How does a binder hold on to a surface that offers exposed loop backbone, a few greasy side chains and a helix bearing arginines? The backbone needs hydrogen-bond partners, the greasy patch needs cover, and the charges need water or a counterpart, all within a small space. This is the problem posed by our target, frataxin from Pleistophoridae, and our binder is a nanobody. Nothing here has been made or tested: structures and binding effects alike are predictions.

The target sequence: MLQKIADQRSYLTAAHNTLTALEKKLDNDYGEIEHNNNVIEYTVDGVGRYVVSRQPSVMELWVSSPITGPSKFGMVEKKFVEKKNGMEIMKYFEMEMERIKRMLGNR

The starting nanobody: QVQLAESGGGLVQPGGSLRLSCSASGGTDGINFMGWYRQAPGKQRELVASINMKEPGITNYADSVKGRFTISRDNVEKRVYLEMNNLKPEDTAVYYCNALKGLGEYWGQGTQVTVSS

Modelled complex:
Amino acid sequence: MLQKIADQRSYLTAAHNTLTALEKKLDNDYGEIEHNNNVIEYTVDGVGRYVVSRQPSVMELWVSSPITGPSKFGMVEKKFVEKKNGMEIMKYFEMEMERIKRMLGNR
Amino acid sequence: QVQLAESGGGLVQPGGSLRLSCSASGGTDGINFMGWYRQAPGKQRELVASINMKEPGITNYADSVKGRFTISRDNVEKRVYLEMNNLKPEDTAVYYCNALKGLGEYWGQGTQVTVSS
């Protein structure tokens, strides 16, 4: 019981800090960000819409990308990491932003 | 691995038209974006047009081709087309098909388009 409560509080804090950092990264000239309840939406004209959502029942953050498709990031030591490739969610978004920049090239 | 095959390039006079086609094979489920890039001699490869394979109508064009080129798709066959109208000498380049699947990025071998009087 107490360990489950502590794990959930740790998740909520880490998720909040991660989503806050992500909002700052996505507050840019390439797209428009919207934060509704526990979901971040980031829309890039000519590319599509990203959705980032909290999944507290499994202590994950889920991402839907118009480029790479769905990804699930599990909490490891206050960070969120995709299990298949070990990529931390902020690094993932750095790579996605570089793809977006190339796709918007000579617009 | 995804394999891309381009066709439809050739020699055309200024003001003419060409239609490029690209077909994808080899593990095409999960391709979310396809598009066309071009590279003229001595220049860097640049975007021409891209299209979202999952959400029709989401397209992107380089400013230099807007109103003259149209990208379209066949999501069932995983094929994309580039209609090129009112071609100009500056459109001369090798045109490459591109596909994005997950973290993967795939390219065709290119097809030459030459616009010359």
């Amino acid at each position: 019981m107490l360990q489950k409560i502590a794990d959930q509080r740790s998740y909520l804090t880490a998720a909040h800090n991660t989503l806050t950092a992500l909002e700052k990264k996505l507050d840019n000239d390439y797209g428009e960000i919207e934060h509704n309840n526990n979901v971040i939406e980031y829309t890039v004209d000519g590319v599509g819409r990203y959705v980032v959502s909290r999944q507290p029942s499994v202590m994950e953050l889920w991402v839907s990308s118009p480029i790479t498709g769905p990804s699930k990031f599990g909490m490891v030591e206050k960070k969120f990491v995709e299990k298949k490739n070990g990529m931390e969610i902020m690094k993932y978004f750095e790579m996605e932003m570089e793809r977006i920049k190339r796709m918007l090239g000579n617009r | 691995q995804v394999q891309l095959a381009e066709s439809g390039g050739g020699l055309v006079q200024p003001g003419g038209s060409l239609r490029l086609s690209c077909s994808a094979s080899g593990g095409t489920d999960g391709i979310n974006f396809m598009g066309w890039y071009r590279q003229a001699p001595g220049k860097q490869r640049e975007l021409v047009a891209s299209i979202n394979m999952k959400e029709p109508g989401i397209t992107n064009y380089a400013d230099s081709v807007k109103g003259r080129f149209t990208i379209s798709r066949d999501n069932v066959e995983k094929r994309v087309y580039l209609e090129m109208n009112n071609l100009k000498p500056e459109d001369t380049a090798v045109y490459y098909c591109n596909a994005l699947k997950g973290l993967g990025e795939y390219w065709g071998q290119g097809t030459q388009v030459t616009v010359s009087s």

Numbering runs sequentially along each chain and follows no antibody scheme. At the outset, the binder's CDR1 lies against the target's Val47, Pro66, Ile67 and Met103. CDR2 meets the target's Gly46 and Val47, while CDR3 reaches its helical Arg99 and Arg102. Each round alters the working design, the best so far.

What happens to binding in the I58R variant? It likely goes up. In CDR2, Ile58 rests on the target's Gly46 and Val47; arginine lies along Gly46 and Gly48 instead, and the binder's Asn60 gains a hydrogen bond to the Gly46 backbone. A long, flexible side chain may suit this flat, glycine-rich stretch. We keep I58R.

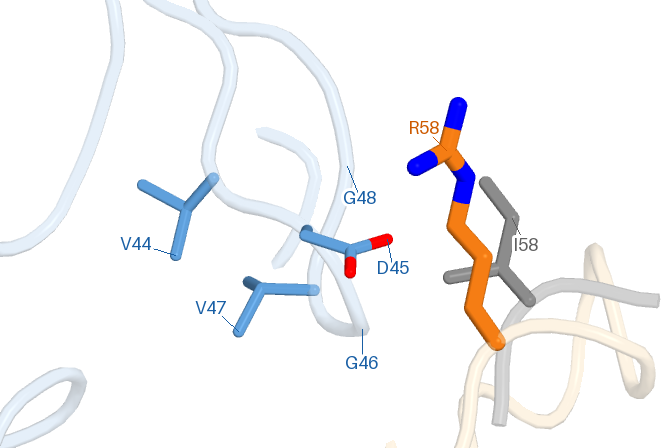
I58R beside target residues Val44 to Gly48, with the old side chain gray, the new one orange and the target's residues blue. The close-ups each come from a single predicted structure, whose polar contacts are dashed; the text follows the consensus of the predictions, so the two can differ.

Would E105Y make a stronger or a weaker candidate? Much weaker, the prediction suggests. Glu105 in CDR3 forms a salt bridge with the target's Arg102, and with tyrosine no reliable binding arrangement emerges. Losing the countercharge is a plausible cause.

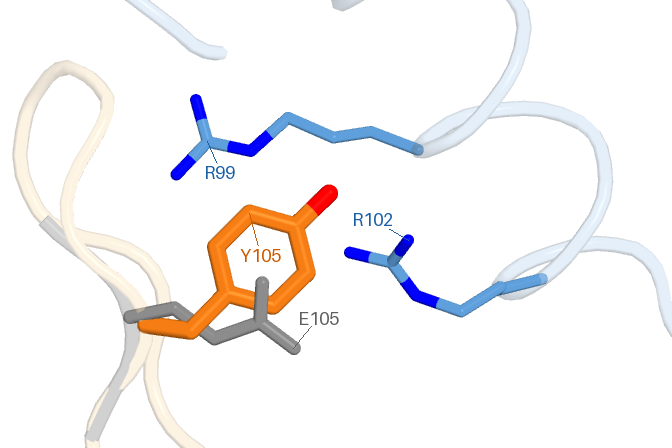
E105Y, laid onto the earlier pose, near the target's Arg99 and Arg102.

Does L100I/L103I weaken or strengthen the grip? It is predicted to weaken it. Both CDR3 residues keep their partners, and Ile100 adds packing on the target's Arg99, Ile103 on its Asn85. But the binder's Arg58 and Asn60 lose their packing and hydrogen bond, respectively, at the target's Gly46. Branching nearer the backbone may reseat the binder, though we cannot blame either substitution alone.

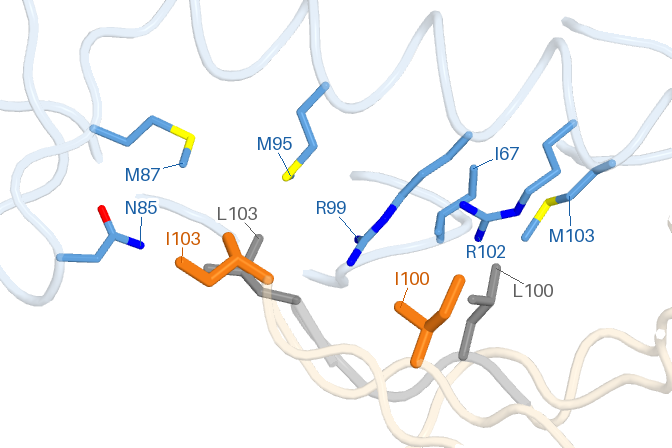
L100I/L103I among the target's Ile67, Asn85, Met95, Arg99 and Met103.

So if I introduce F33Y/G104D, does binding go down? Yes, it is expected to drop sharply, with no credible complex. Phe33 in CDR1 covers the target's Val47, Ile67 and Met103, and the backbone of Gly104 in CDR3 bonds to its Arg99. A hydroxyl in a greasy patch could hurt, as could a side chain where the loop had none; this round cannot separate them.

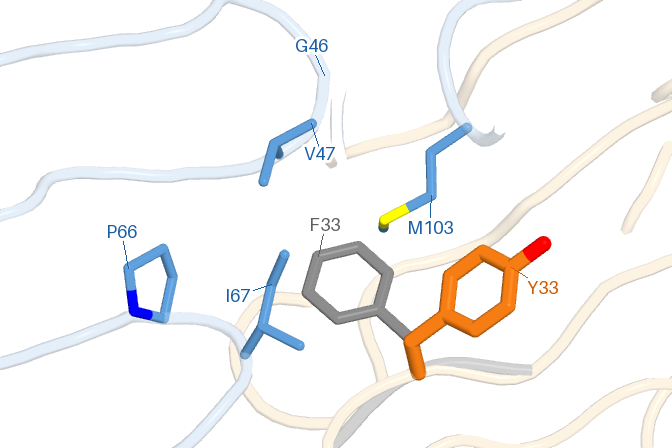
F33Y, laid onto the earlier pose, near the target's Val47, Ile67 and Met103.

What becomes of binding with N32L/F33R? It likely falls a long way, and the model cannot place the binder with confidence. Leucine lacks the amide with which the binder's Asn32 bonds to the target's Ile67 backbone, and arginine brings charge to the nonpolar patch under Phe33. Either could be responsible.

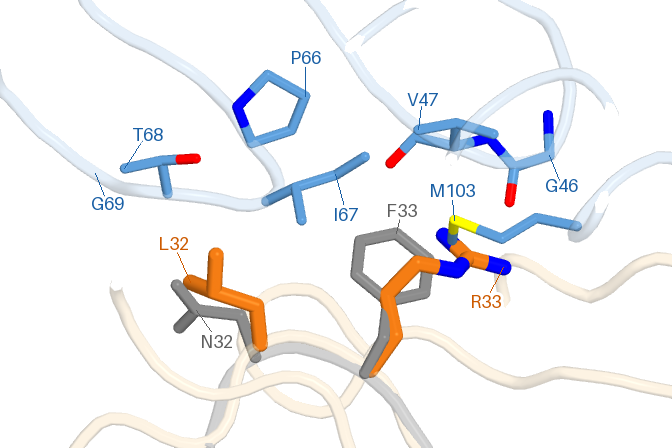
N32L/F33R, laid onto the earlier pose, near the target's Val47, Ile67 and Met103.

Is L103S a stronger or a weaker candidate? Far weaker, it seems, with no dependable pose. The binder's Leu103 sits against the target's Tyr92 and Met95 while its backbone bonds to Arg99. Serine could still offer that backbone, so the loss of hydrophobic bulk is the likelier explanation.

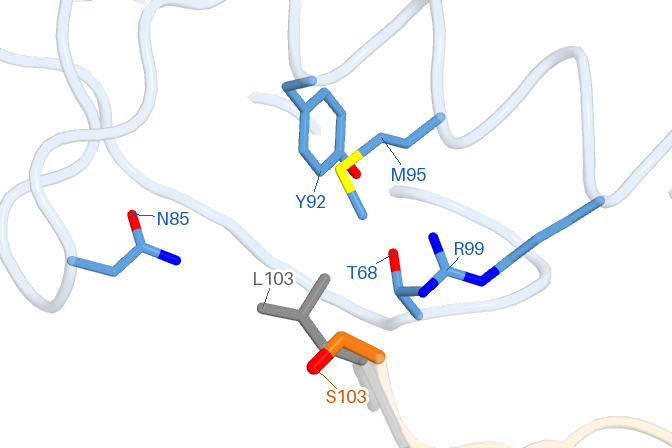
L103S near the target's Tyr92, Met95 and Arg99.

Can you tell me whether N32Y loosens or tightens the hold? It is predicted to loosen it greatly, leaving the docking uncertain. The binder's Asn32 both touches the target's Ile67 and bonds to its backbone. Tyrosine can form hydrogen bonds too, but its hydroxyl probably lies too far out to replace the compact amide.

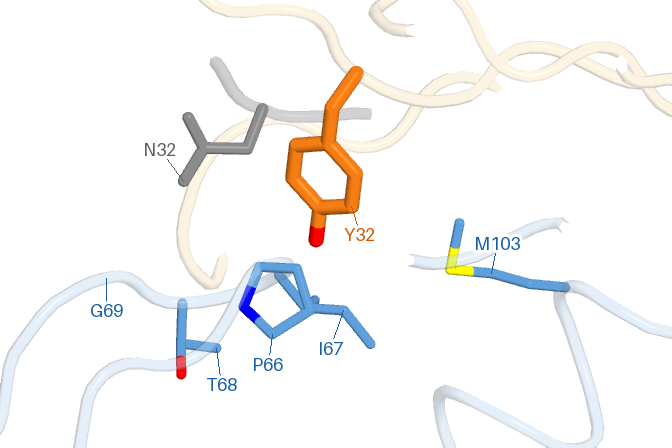
N32Y beside the target's loop from Pro66 to Gly69.

If I make N52S, does binding go down? Yes, steeply in the prediction, and no convincing complex forms. Asn52 in CDR2 bonds to the backbone of the target's Val47. Serine is polar but shorter, and may not span the gap.

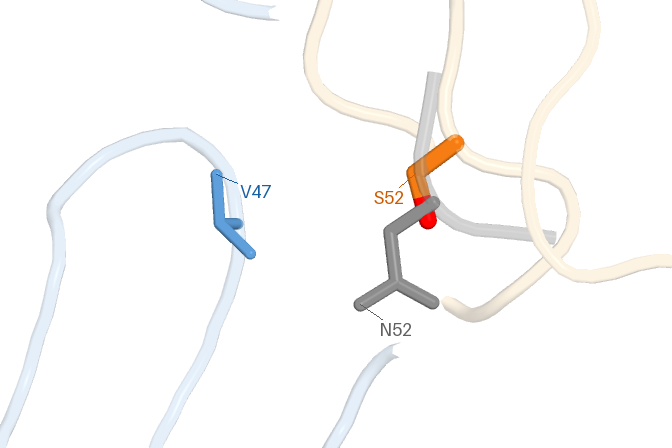
N52S near the target's Val47.

What happens to binding in the R58I/L100Y variant? It likely stays put. The binder's Leu100 touches only the target's Ile67, whereas tyrosine also lies against Arg99 and Met103 and bonds to Arg102. Meanwhile Ile58 returns to its original contacts, and the binder's Asn60 and Gly104 lose their hydrogen bonds to the target's Gly46 and Arg99. Tyrosine may offset the cost of giving up arginine, but with no net gain we keep neither substitution.

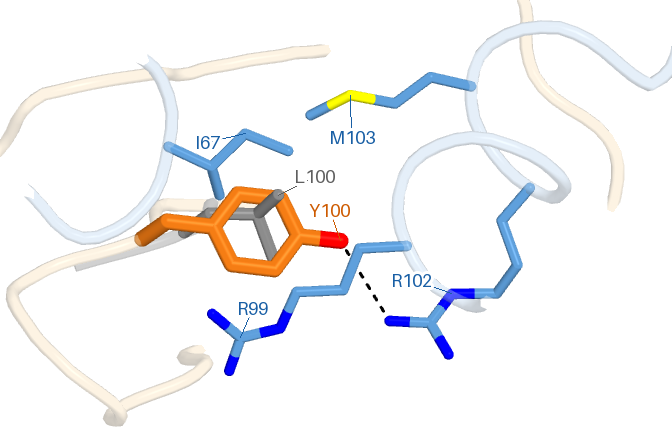
L100Y among the target's Ile67, Arg99, Arg102 and Met103.

Would R58E be a stronger or a weaker candidate? Much weaker, it appears, with no trustworthy placement. The binder's Arg58 lies over the target's Gly46 and Gly48. Glutamate there may be repelled by the target's nearby Asp45 and backbone carbonyls.

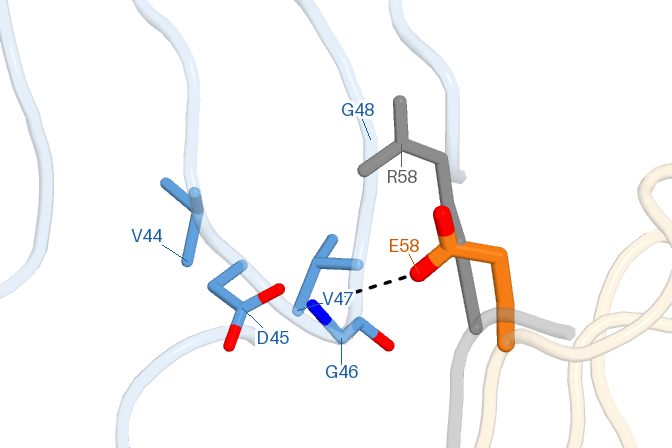
R58E beside the target's Asp45, Gly46 and Gly48.

Does F33Y by itself weaken or strengthen the grip? It is predicted to weaken it severely, and again the binder finds no clear seat. So one hydroxyl is enough, without G104D. Presumably the patch formed by the target's Val47, Ile67 and Met103 has no room or no partner for it.

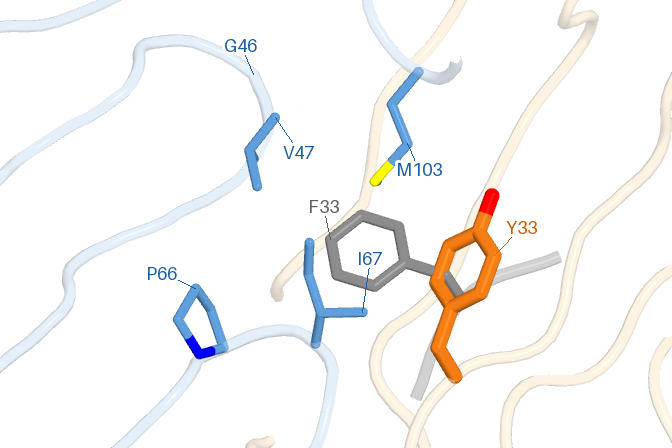
F33Y near the target's Val47, Pro66, Ile67 and Met103.

And if I introduce R58K, does binding go down? Yes, it is expected to drop. Where arginine lies along the target's Gly46 and Gly48, lysine only grazes Gly46. The binder's Gly104 also loses its bond to the target's Arg99, and its Lys66 comes close to the like-charged Arg107 of the target. Positive charge alone seems insufficient; arginine's flat guanidinium may pack better.

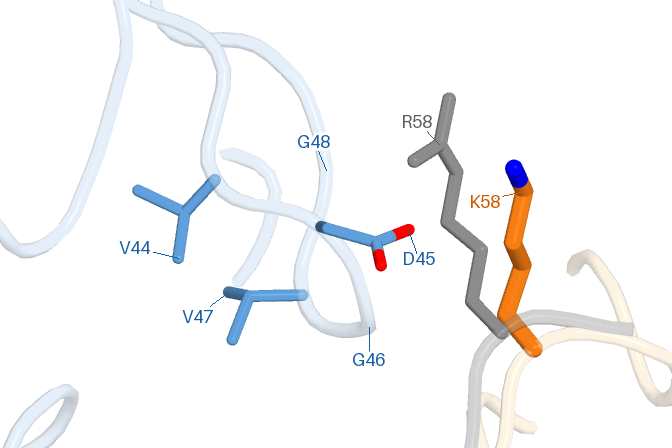
R58K beside the target's Gly46, Val47 and Gly48.

What does F33I do to binding? It likely raises it. Isoleucine gives up the ring's contact with the target's Val47 but keeps Ile67 and Met103, and the binder's framework Tyr37 gains a hydrogen bond to the target's Arg102. A smaller, wholly nonpolar side chain may let the surfaces settle together. F33I joins the working design.

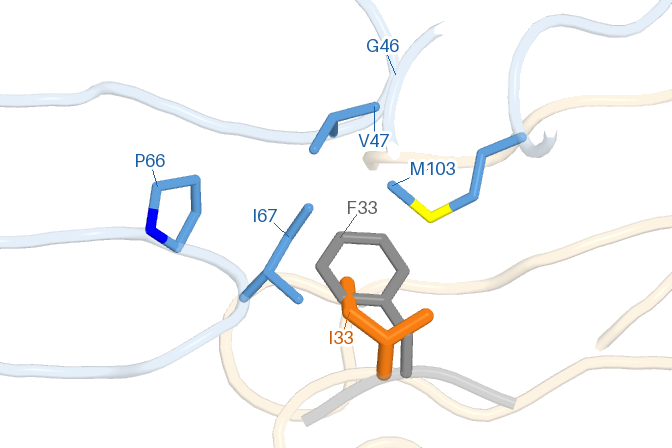
F33I among the target's Val47, Ile67 and Met103.

Would S50N/R58L make a stronger or a weaker candidate? Stronger, it seems. Ser50 in CDR2 hardly reaches the target's Met103, but asparagine nestles against it and bonds to its backbone. Leu58 keeps contact with the target's Gly46 alone, while the binder's Tyr37 and Leu47 let go of the target's Arg102 and Met103, respectively. The new bond is an appealing explanation, but the credit belongs to the pair, and we carry both forward.

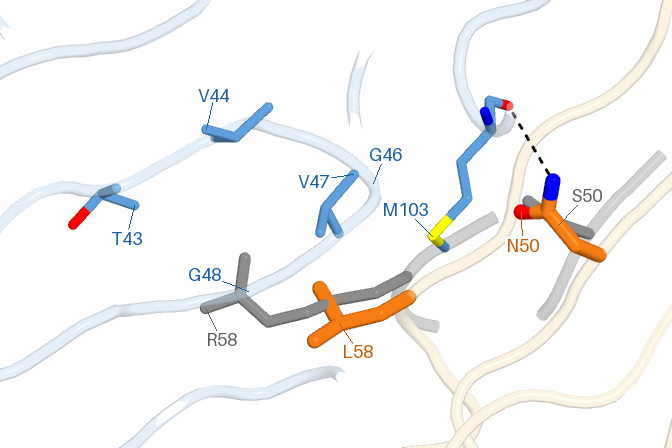
S50N/R58L near the target's Gly46, Gly48 and Met103.

Does L100D weaken or strengthen the hold? The prediction is a far weaker hold. Aspartate forms salt bridges with the target's Arg99 and Arg102, but it abandons leucine's contact with Ile67, and the pose shifts. The binder's Asn32 loses its bond to the target's Ile67 backbone, and the backbones of its Leu103 and Gly104 release the target's Arg99. The new charge pairs apparently cannot repay those losses.

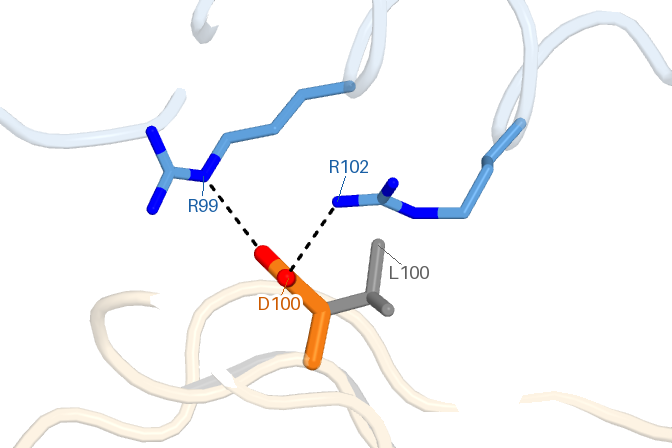
L100D near the target's Arg99 and Arg102, with the old binder laid onto the new pose.

So if I try L58F, does binding go down? Yes, it is predicted to fall sharply. The ring reaches beyond the target's Gly46 to Thr43, Val47 and Gly48, and the binder's Asn52 and Glu55 gain polar contacts with the target's Val47 and Arg49. Yet its Asn60 and Gly104 lose their bonds to the target's Gly46 and Arg99. The rigid ring may pry the binder out of position, though the contacts hardly explain so large a loss.

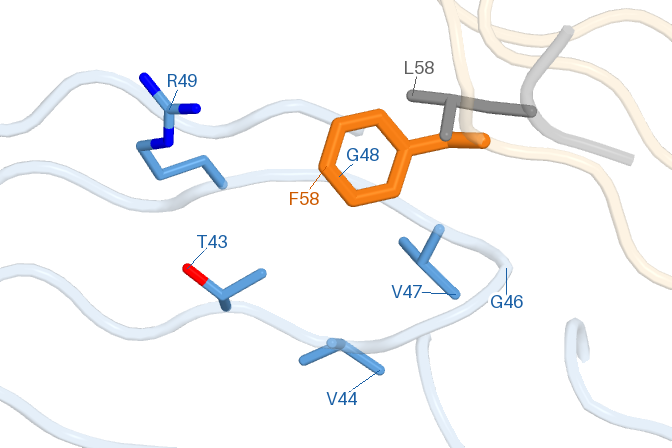
L58F beside the target's Thr43, Gly46, Val47, Gly48 and Arg49.

What happens to binding in the G102Y variant? It likely holds steady. Tyrosine preserves this CDR3 position's backbone bond to the target's Arg99, adding contact with Thr68 and a hydrogen bond to Asn85. Those gains may only balance the cost of stiffening the loop, and glycine stays.

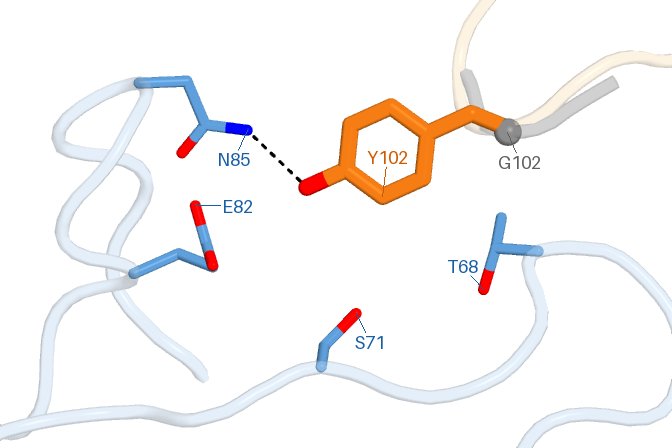
G102Y near the target's Thr68, Ser71, Glu82 and Asn85.

The best design overall therefore carries F33I/S50N/R58L, with Leu58 replacing the original isoleucine. It is predicted to bind far better than the start, through a confidently modelled interface.

Its sequence: QVQLAESGGGLVQPGGSLRLSCSASGGTDGINIMGWYRQAPGKQRELVANINMKEPGLTNYADSVKGRFTISRDNVEKRVYLEMNNLKPEDTAVYYCNALKGLGEYWGQGTQVTVSS

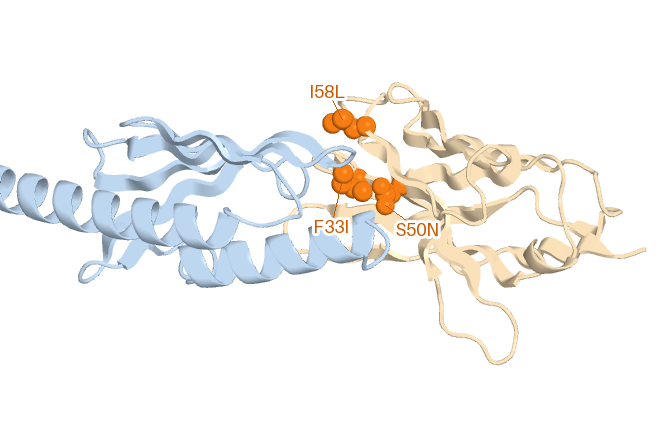
The whole final complex, with the target pale blue, the binder pale orange and the side chains that differ from the start as orange spheres.

What, then, does this target want? The predictions favor a compact hydrophobic residue at binder position 33, over the target's Ile67 and Met103, with leucines at binder positions 100 and 103 covering its Ile67 and Tyr92. They favor asparagines at binder positions 32, 50 and 60, bonding to the target's backbone at Ile67, Met103 and Gly46. The binder's Asn52 also seems worth keeping, although its bond is absent from the final model. In CDR3, the backbone from Gly102 to Gly104 should hold the target's Arg99, while Glu105 pairs with its Arg102. Binder position 58 does well with arginine, or with leucine alongside Asn50.

The predictions disfavor tyrosine at binder positions 32, 33 and 105, serine at 52 and 103, aspartate at 100, and glutamate, lysine or phenylalanine at 58. Above all, they give little reward for extra contacts that come at the expense of the hydrogen bonds involving backbone.